Client: An arginine in a target loop lies between two acidic residues and a tyrosine of my antibody Fv. The target is small ribosomal subunit protein uS8c from Pavlovaceae.

Target: MINDTISDMLTRIRNASQAKHQIVKVRATKITEAIAKILLDEGFILDFRQAELADKSKYILISLKYKRNRTKDPIIESIQRVSRPGLRLYTSYAELPSGTSNTRTLILSTSKGLMTSHQARMQKLGGEILCYIW

Starting design: VH: QVQLVQSGAEVKKPGASVKVSCKASGYTDTVYEMHWVRQAPGQGLEWMGYIYNIAKKAEYNQKFKDRVTMTRDTSTSTVYMELSSLRSEDTAVYYCARWELPHENVAYWGQGTLVTVSS VL: DVVMTQSPLSLPVTLGQPASISCRSSQSLLDDEGDNQLHWFQQRPGQSPRRLIYKASNRSSGVPDRFSGSGSGTDFTLKISRVEAEDVGVYYCSQSLGTTDTFGGGTKVEIK

Co-folded model of the target and the binder:
């Protein structure tokens, strides 16, 4: 069917950020937990924690972060998949964006787990390009 | 802004190949798809395929799959489209078009390259 | 392959009046992120195409606000609220669902 766990997570975060919600609930998987960890470490969210229902369903509660300005703009301005649905993109570390003029953060899936493009470049790891965040 | 400049017009005989270049001006450190779209005289637009700038991944229209190859040279910011086994039906203007990914959705188009295939 | 059907094929319009162009796809263009992968392009006589609308309803940078897109799934519409002389040309819809693209056949807009 159409339930891509990563795409569902990104869509829920986008919608909740636009609606200025404090918390967004997403399905807990190894991948969604890894993405949430990166979002926390990079300063895009305040916190996250796991929660489970009585029937053993697990999910992640993500505390969204907002600017201290008049309009309370979301810290996550955008979070989207890079490739088209059903297409997987693989790159070498040498071809990753590296310039200071690029403010976008790429998340990659590497042999050593999910990490930012900056981290992957430092570790000389290539991998699958998952999403952009800024 | 990015400008796309394509190589000049070409006249070819049936059975030959043509390789059209598309060079971006300026420095870019972004992720994009470079598309190739052709337009036969008096006809509509026909999508041929695209290639990503940061991966060796191209996707082709099945109509052209066996005759088209798209390549890139990142050191010169140039993308190439090569079409082989040319026929008179391949006479068209060939455009490159660049889609920035993912949020900007900016599309830049080259000026077009006329390829004429005549016997 | 996703088939894109435009109507009308030719659209004579009076300056200052609204215009509406239809595009229908053979399958839903709504992706798993909730976006319609349908785009609109304009090609003025003798010029390269330019994109007017992306993802059904979003205007590209530099496109006048008299252009708007609407629709979802299989039925989409491009509207020009008040046609100007510079709007003469051929308008194309396209789809980018999945890994390949398809253009519609085009709609020629001309001033009466």
């Amino acid at each position: 069917m159409i339930n891509d766990t990563i795409s569902d997570m990104l869509t829920r975060i986008r919608n909740a950020s636009q609606a200025k919600h404090q918390i967004v609930k997403v399905r807990a998987t190894k991948i969604t937990e890894a993405i949430a960890k990166i979002l926390l470490d990079e300063g895009f969210i305040l916190d996250f924690r796991q929660a489970e229902l009585a029937d053993k369903s697990k999910y992640i509660l993500i505390s969204l972060k907002y600017k201290r300005n008049r309009t309370k703009d979301p810290i996550i301005e955008s979070i989207q998949r890079v490739s088209r649905p059903g297409l997987r993109l693989y790159t070498s570390y040498a071809e990753l964006p590296s310039g200071t003029s690029n403010t976008r953060t790429l998340i990659l899936s590497t042999s050593k787990g999910l990490m930012t493009s900056h981290q992957a470049r430092m570790q000389k790891l290539g991998g699958e390009i998952l999403c952009y965040i800024w | 802004q990015v400008q796309l400049v394509q190589s000049g017009a070409e006249v070819k005989k049936p059975g030959a190949s043509v390789k059209v270049s598309c060079k971006a001006s300026g420095y870019t450190d972004t992720v994009y798809e470079m598309h190739w779209v052709r337009q036969a005289p008096g006809q509509g637009l026909e999508w041929m395929g695209y290639i990503y700038n940061i991966a060796k991944k191209a996707e082709y229209n099945q109509k052209f799959k066996d005759r088209v190859t798209m390549t890139r040279d990142t050191s010169t910011s140039t993308v190439y489209m090569e079409l082989s086994s040319l026929r008179s039906e391949d006479t068209a203007v060939y455009y490159c078009a660049r889609w920035e990914l993912p949020h900007e959705n900016v599309a830049y188009w080259g000026q077009g390259t006329l390829v004429t295939v005549s016997s | 392959d996703v088939v894109m059907t435009q109507s009308p094929l030719s659209l004579p319009v009076t300056l200052g009046q609204p215009a509406s162009i239809s595009c229908r796809s053979s399958q839903s263009l709504l992706d798993d992120e909730g976006d319609n992968q349908l785009h609109w392009f304009q090609q003025r006589p003798g010029q390269s195409p330019r994109r007017l609308i992306y993802k059904a309803s979003n205007r590209s940078s530099g496109v006048p606000d008299r252009f708007s897109g609407s629709g979802s799934g299989t039925d989409f519409t491009l509207k020009i609220s008040r046609v100007e002389a510079e709007d003469v040309g051929v308008y194309y819809c396209s789809q980018s669902l999945g890994t390949t693209d398809t253009f519609g056949g085009g709609t020629k807009v001309e001033i009466k």

Consultant: That is R84. Target residues go unprefixed, while H: and L: mark the heavy and light chains, each numbered sequentially. All structures and binding changes here are computed, and none is confirmed by measurement.

Client: H:Y50 rests against R84, L:D101 forms a salt bridge with it, and L:G98 grazes R84 and P85. Is H:Y50→R with L:G98→D and L:D101→Q an improvement or a regression?

Consultant: A large predicted regression, with no reliable pose. Removing an acid and adding a positive charge beside R84 plausibly repels it, though the mutations cannot be separated.

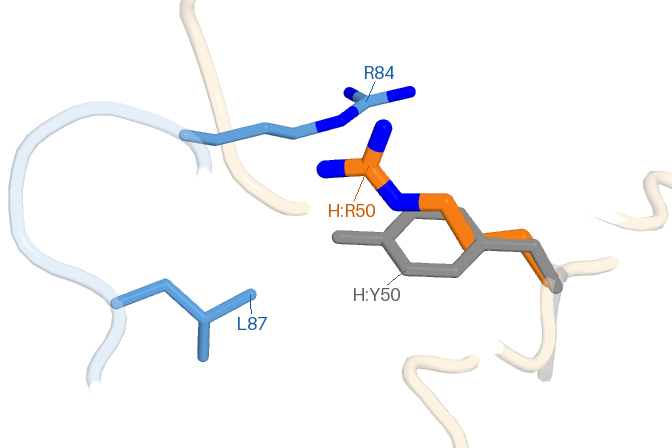
H:Y50→R overlaid on the earlier pose near R84 and L87, with the old side chain gray, the new orange and target residues blue. Each close-up shows one of several predicted models, with close polar atoms joined by dashes; the description keeps to bonds found in a majority of the models.

Client: H:K57 lies against L89, and L:L97 has no stable contact. Does the H:K57→H, L:L97→V mutant lose affinity?

Consultant: No, it gains predicted affinity and becomes the current lead. The histidine meets both L87 and L89, H:V31 picks up L106, and L:V97 stays unengaged. A ring may cover the two leucines better than lysine does, but either mutation could contribute.

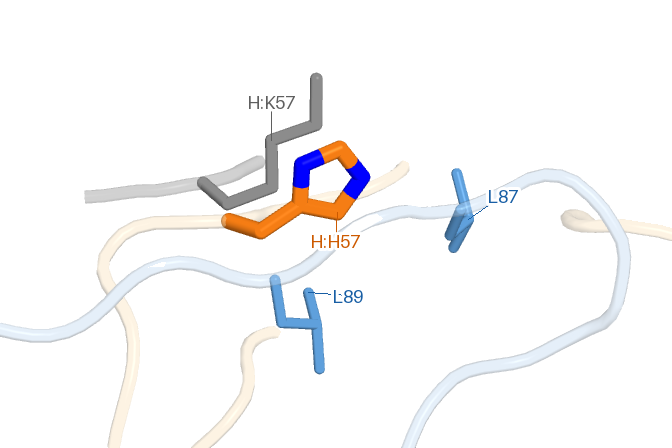
H:K57→H beside L87 and L89.

Client: In this lead, H:W99 and H:H103 make no lasting contact, while L:T99 touches L87. Would H:W99→Q, H:H103→G and L:T99→S mature affinity?

Consultant: Yes, modelled affinity rises, and this mutant becomes the current lead. H:G103 skims Q80, R81 and V82, L:S99 brushes R84, and H:Q99 remains unengaged. H:Y27 gains R104, and H:V31 trades Y132 for V82 and I129. Smaller side chains may let the loops settle differently.

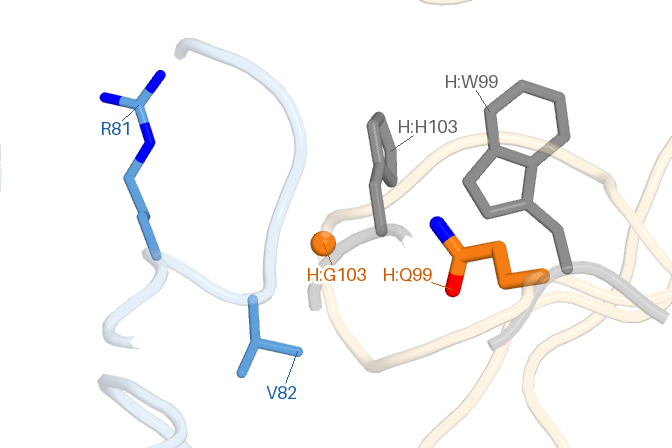
H:H103→G and H:W99→Q near R81 and V82, with the old binder overlaid on the new pose.

Client: H:T30 lightly touches P97, L106 and Y132, and L:G98 now makes a backbone hydrogen bond to R84. Is weaker binding predicted for H:T30→F with L:G98→F?

Consultant: Yes, far weaker binding is predicted. The backbone bond survives, and H:F30 and H:V31 engage Y132, but H:Y27 loses R104, H:V31 loses L106 and H:T74 stops packing against E95. The added bulk may displace its neighbours.

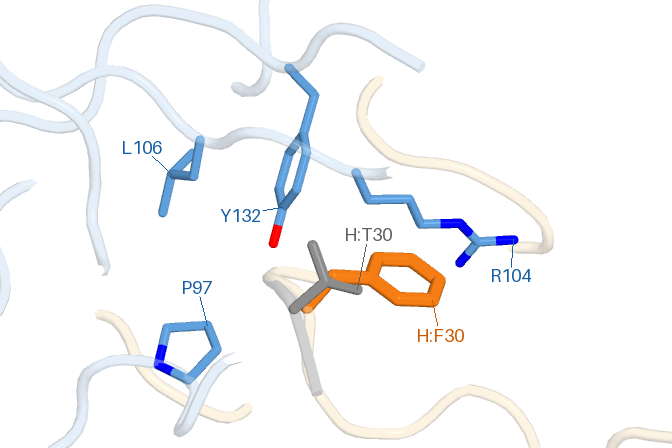
H:T30→F among P97, R104, L106 and Y132.

Client: H:Y50 sits against R84, H:K56 grazes Y90, and H:E104 hydrogen-bonds to Q80. After H:Y50→Q, H:K56→A and H:E104→H, does the binder attach better?

Consultant: No, it is predicted to attach much less well, and no dependable pose emerges. Losing the ring at R84, the bond to Q80, or both could explain it.

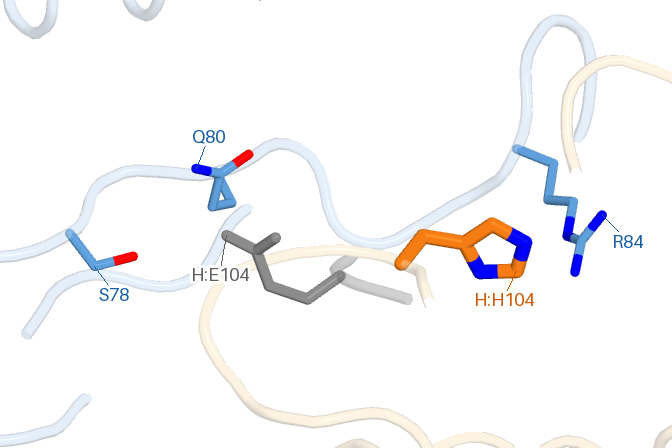
H:E104→H overlaid on the earlier pose near S78, Q80 and R84.

Client: H:D29 contacts P97 and S98 and hydrogen-bonds to the backbone of S98 and G99. H:I54 touches E95, P97 and I129, with a backbone bond to T91. Would H:D29→T and H:I54→M destabilise the complex?

Consultant: No, predicted stability stays about the same, and the current lead stands. H:T29 only brushes P97, H:M54 keeps T91 and P97, and H:T30 gains Y132. That gain may offset the losses, or the lost contacts may be worth little.

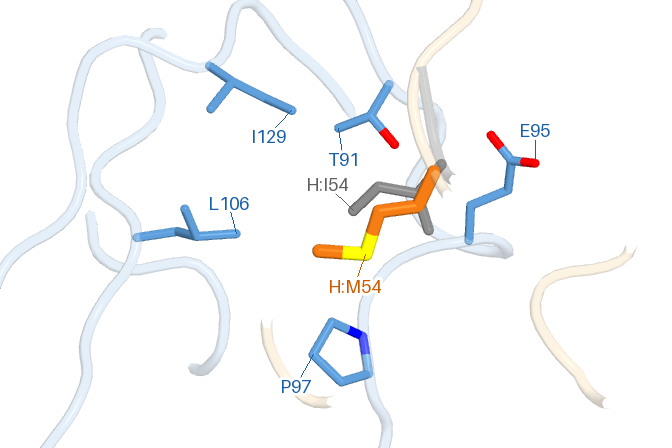
H:I54→M among T91, E95, P97, L106 and I129.

Client: H:Y50→I, H:E104→D and L:K55→L alter the ring on R84, the hydrogen bond to Q80 and a faint touch on Q80, respectively. Improvement or regression?

Consultant: A severe computed regression, without a trustworthy pose. Isoleucine lacks a flat face for arginine to lie on, and aspartate may be too short to reach Q80, but neither effect is isolated.

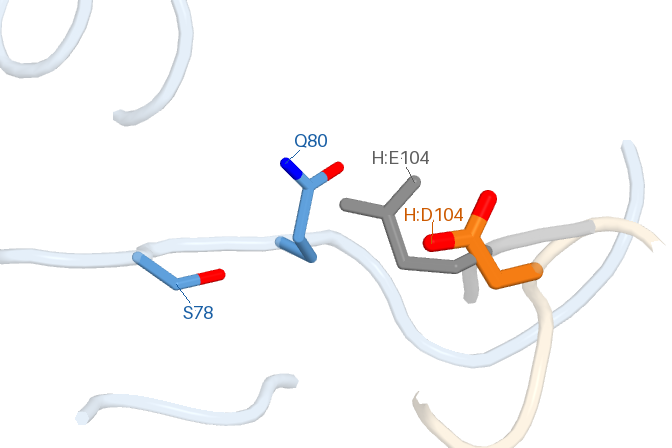
H:E104→D overlaid on the earlier pose near S78 and Q80.

Client: H:D29 holds the loop from P97 to G99, while L:S99 and L:T100 just reach R84. Does the mutant with H:D29→I, L:S99→Y and L:T100→Y lose affinity?

Consultant: Yes, much of the predicted affinity is lost, and its placement is uncertain. Since threonine appears tolerated at H:29, I suspect two tyrosines crowd R84, although the isoleucine could also hurt.

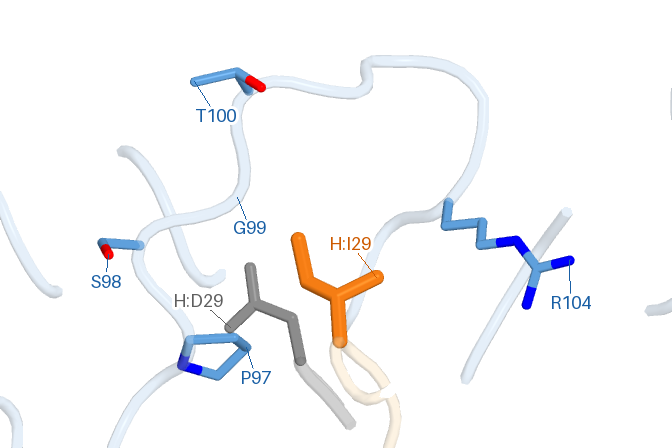
H:D29→I beside P97, S98, G99, T100 and R104.

Client: H:Y52 lies across L87 and L89. Would H:Y52→S count as affinity-maturing?

Consultant: No, it sharply erodes modelled affinity and leaves no convincing pose. This mutation stands alone, so the position matters: serine is probably too small and polar to cover the leucines.

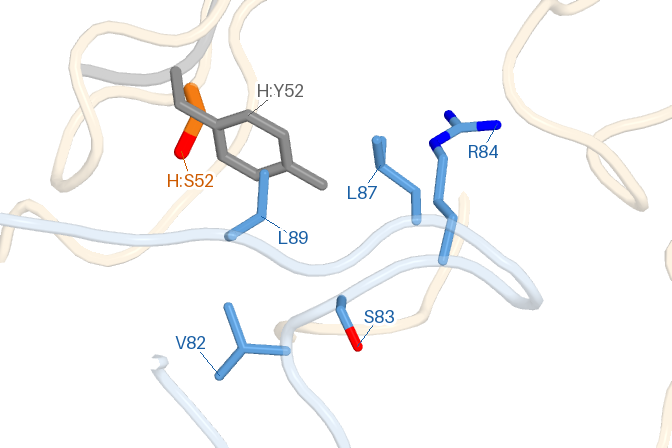
H:Y52→S near V82, S83, R84, L87 and L89.

Client: H:P102 nestles against V82 and Y132, H:G103 skims Q80 through V82, and L:D32 has no regular partner. Should H:P102→M, H:G103→I and L:D32→Y weaken binding?

Consultant: Yes, weaker binding is expected. L:Y32 hydrogen-bonds to S7 and touches P85, but H:M102 only grazes R81 through S83, H:I103 holds nothing, and H:L101 loses Y132 and W134. Proline and glycine may give this loop the shape that positions H:L101.

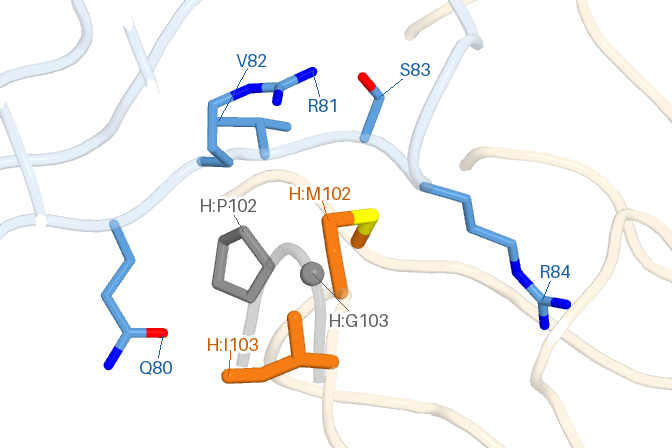
H:P102→M and H:G103→I near Q80 through R84, with the old binder overlaid on the new pose.

Client: H:P102 meets V82 and Y132, L:S96 brushes R84, and L:G98 bonds to R84 through the backbone. Does the binder attach better after H:P102→H, L:S96→E and L:G98→Q?

Consultant: No, predicted attachment is far poorer, with no credible pose. The extra acid near R84 may be unable to make up for crowding or altered loop shapes.

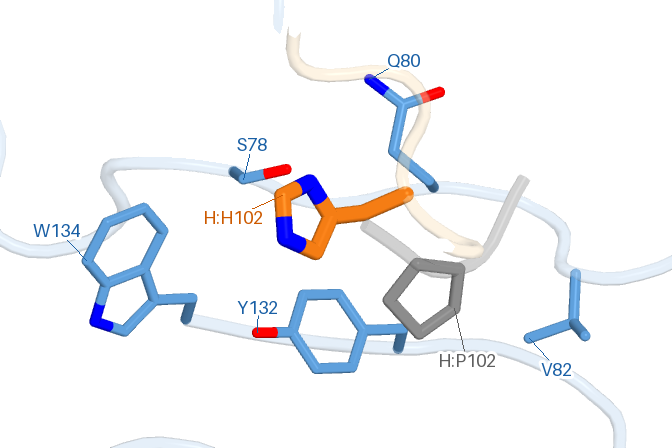
H:P102→H overlaid on the earlier pose near S78, Q80, V82, Y132 and W134.

Client: H:V31 contacts V82, L106 and I129. Would you expect H:V31→A to destabilise the complex?

Consultant: No, the complex is predicted to be more stable, making this the current lead. Alanine keeps only L106, so the contacts don't explain the gain. Perhaps less bulk lets neighbouring residues seat better.

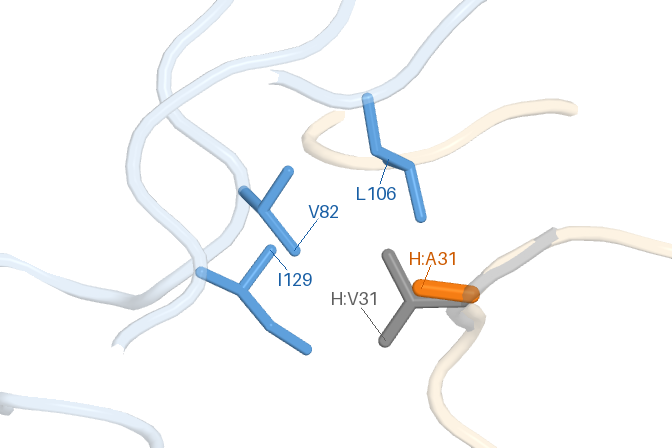
H:V31→A beside V82, L106 and I129.

Client: H:Y50 leans on R84, which L:S99 touches lightly. Is H:Y50→H with L:S99→Q an improvement or a regression?

Consultant: A large predicted regression, with no well-defined pose. Histidine's smaller, more polar ring may be a poor substitute for tyrosine, though the glutamine could share the blame.

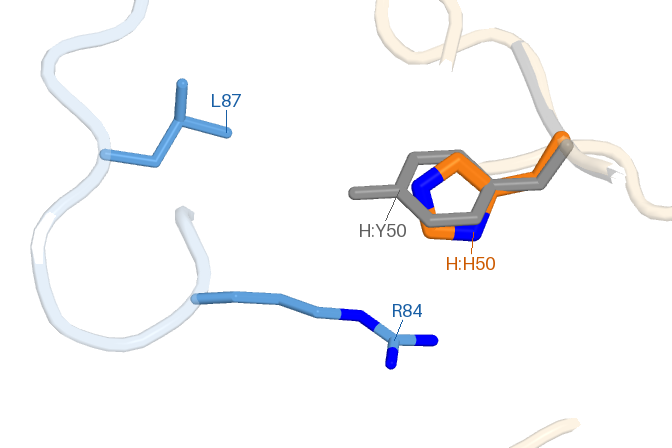
H:Y50→H overlaid on the earlier pose near R84 and L87.

Client: H:H35 makes only glancing contact with R84. Does the H:H35→S mutant lose affinity?

Consultant: Yes, computed affinity falls steeply. The serine has no stable target contact, and H:T74 loses its hydrogen bond to E95. That hardly explains so large a drop; the histidine may brace the antibody residues around R84.

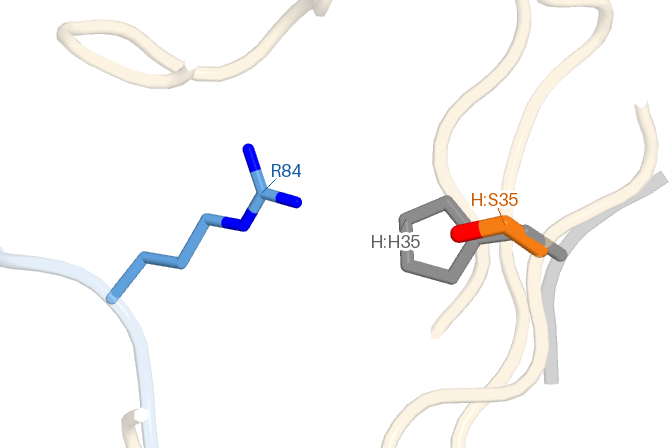
H:H35→S near R84.

Client: Which design comes out best overall?

Consultant: The one carrying H:V31→A, H:K57→H, H:W99→Q, H:H103→G, L:L97→V and L:T99→S. It is predicted to bind far better than the start, with a confidently modelled interface.

Final design: VH: QVQLVQSGAEVKKPGASVKVSCKASGYTDTAYEMHWVRQAPGQGLEWMGYIYNIAKHAEYNQKFKDRVTMTRDTSTSTVYMELSSLRSEDTAVYYCARQELPGENVAYWGQGTLVTVSS VL: DVVMTQSPLSLPVTLGQPASISCRSSQSLLDDEGDNQLHWFQQRPGQSPRRLIYKASNRSSGVPDRFSGSGSGTDFTLKISRVEAEDVGVYYCSQSVGSTDTFGGGTKVEIK

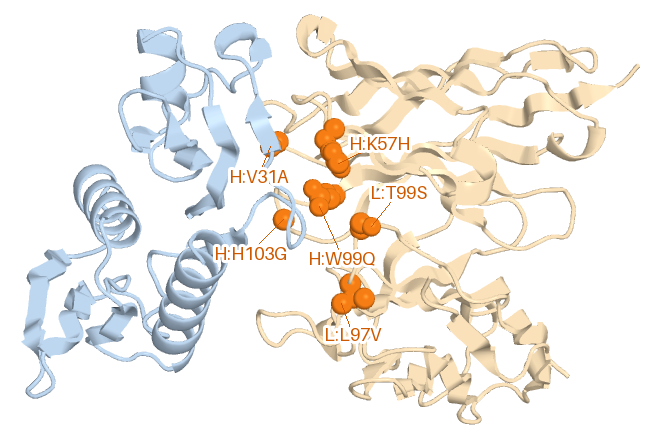
The final complex, with the target pale blue, the binder pale orange and side chains that differ from the start as orange spheres.

Client: What does this target want from a binder?

Consultant: The predictions favor surrounding R84 with acids at H:33 and L:101, tyrosine at H:50, histidine at H:35 and small residues at L:98 and L:99. They favor rings over L87 and L89, most clearly H:Y52, accompanied by H:H57. Nonpolar H:L101 and H:P102 cover V82, Y132 and W134, while H:E104 bonds to Q80, H:R72 pairs with E95 and L:E33 with R14. At H:31, alanine is preferred to valine, and H:29 and H:54 seem to allow some variation.

Avoid shrinking H:Y52 or H:H35 to serine. Replacing H:Y50 or H:P102, or putting large side chains at L:98 to L:100, also looks unfavorable, though that evidence comes only from combined mutations.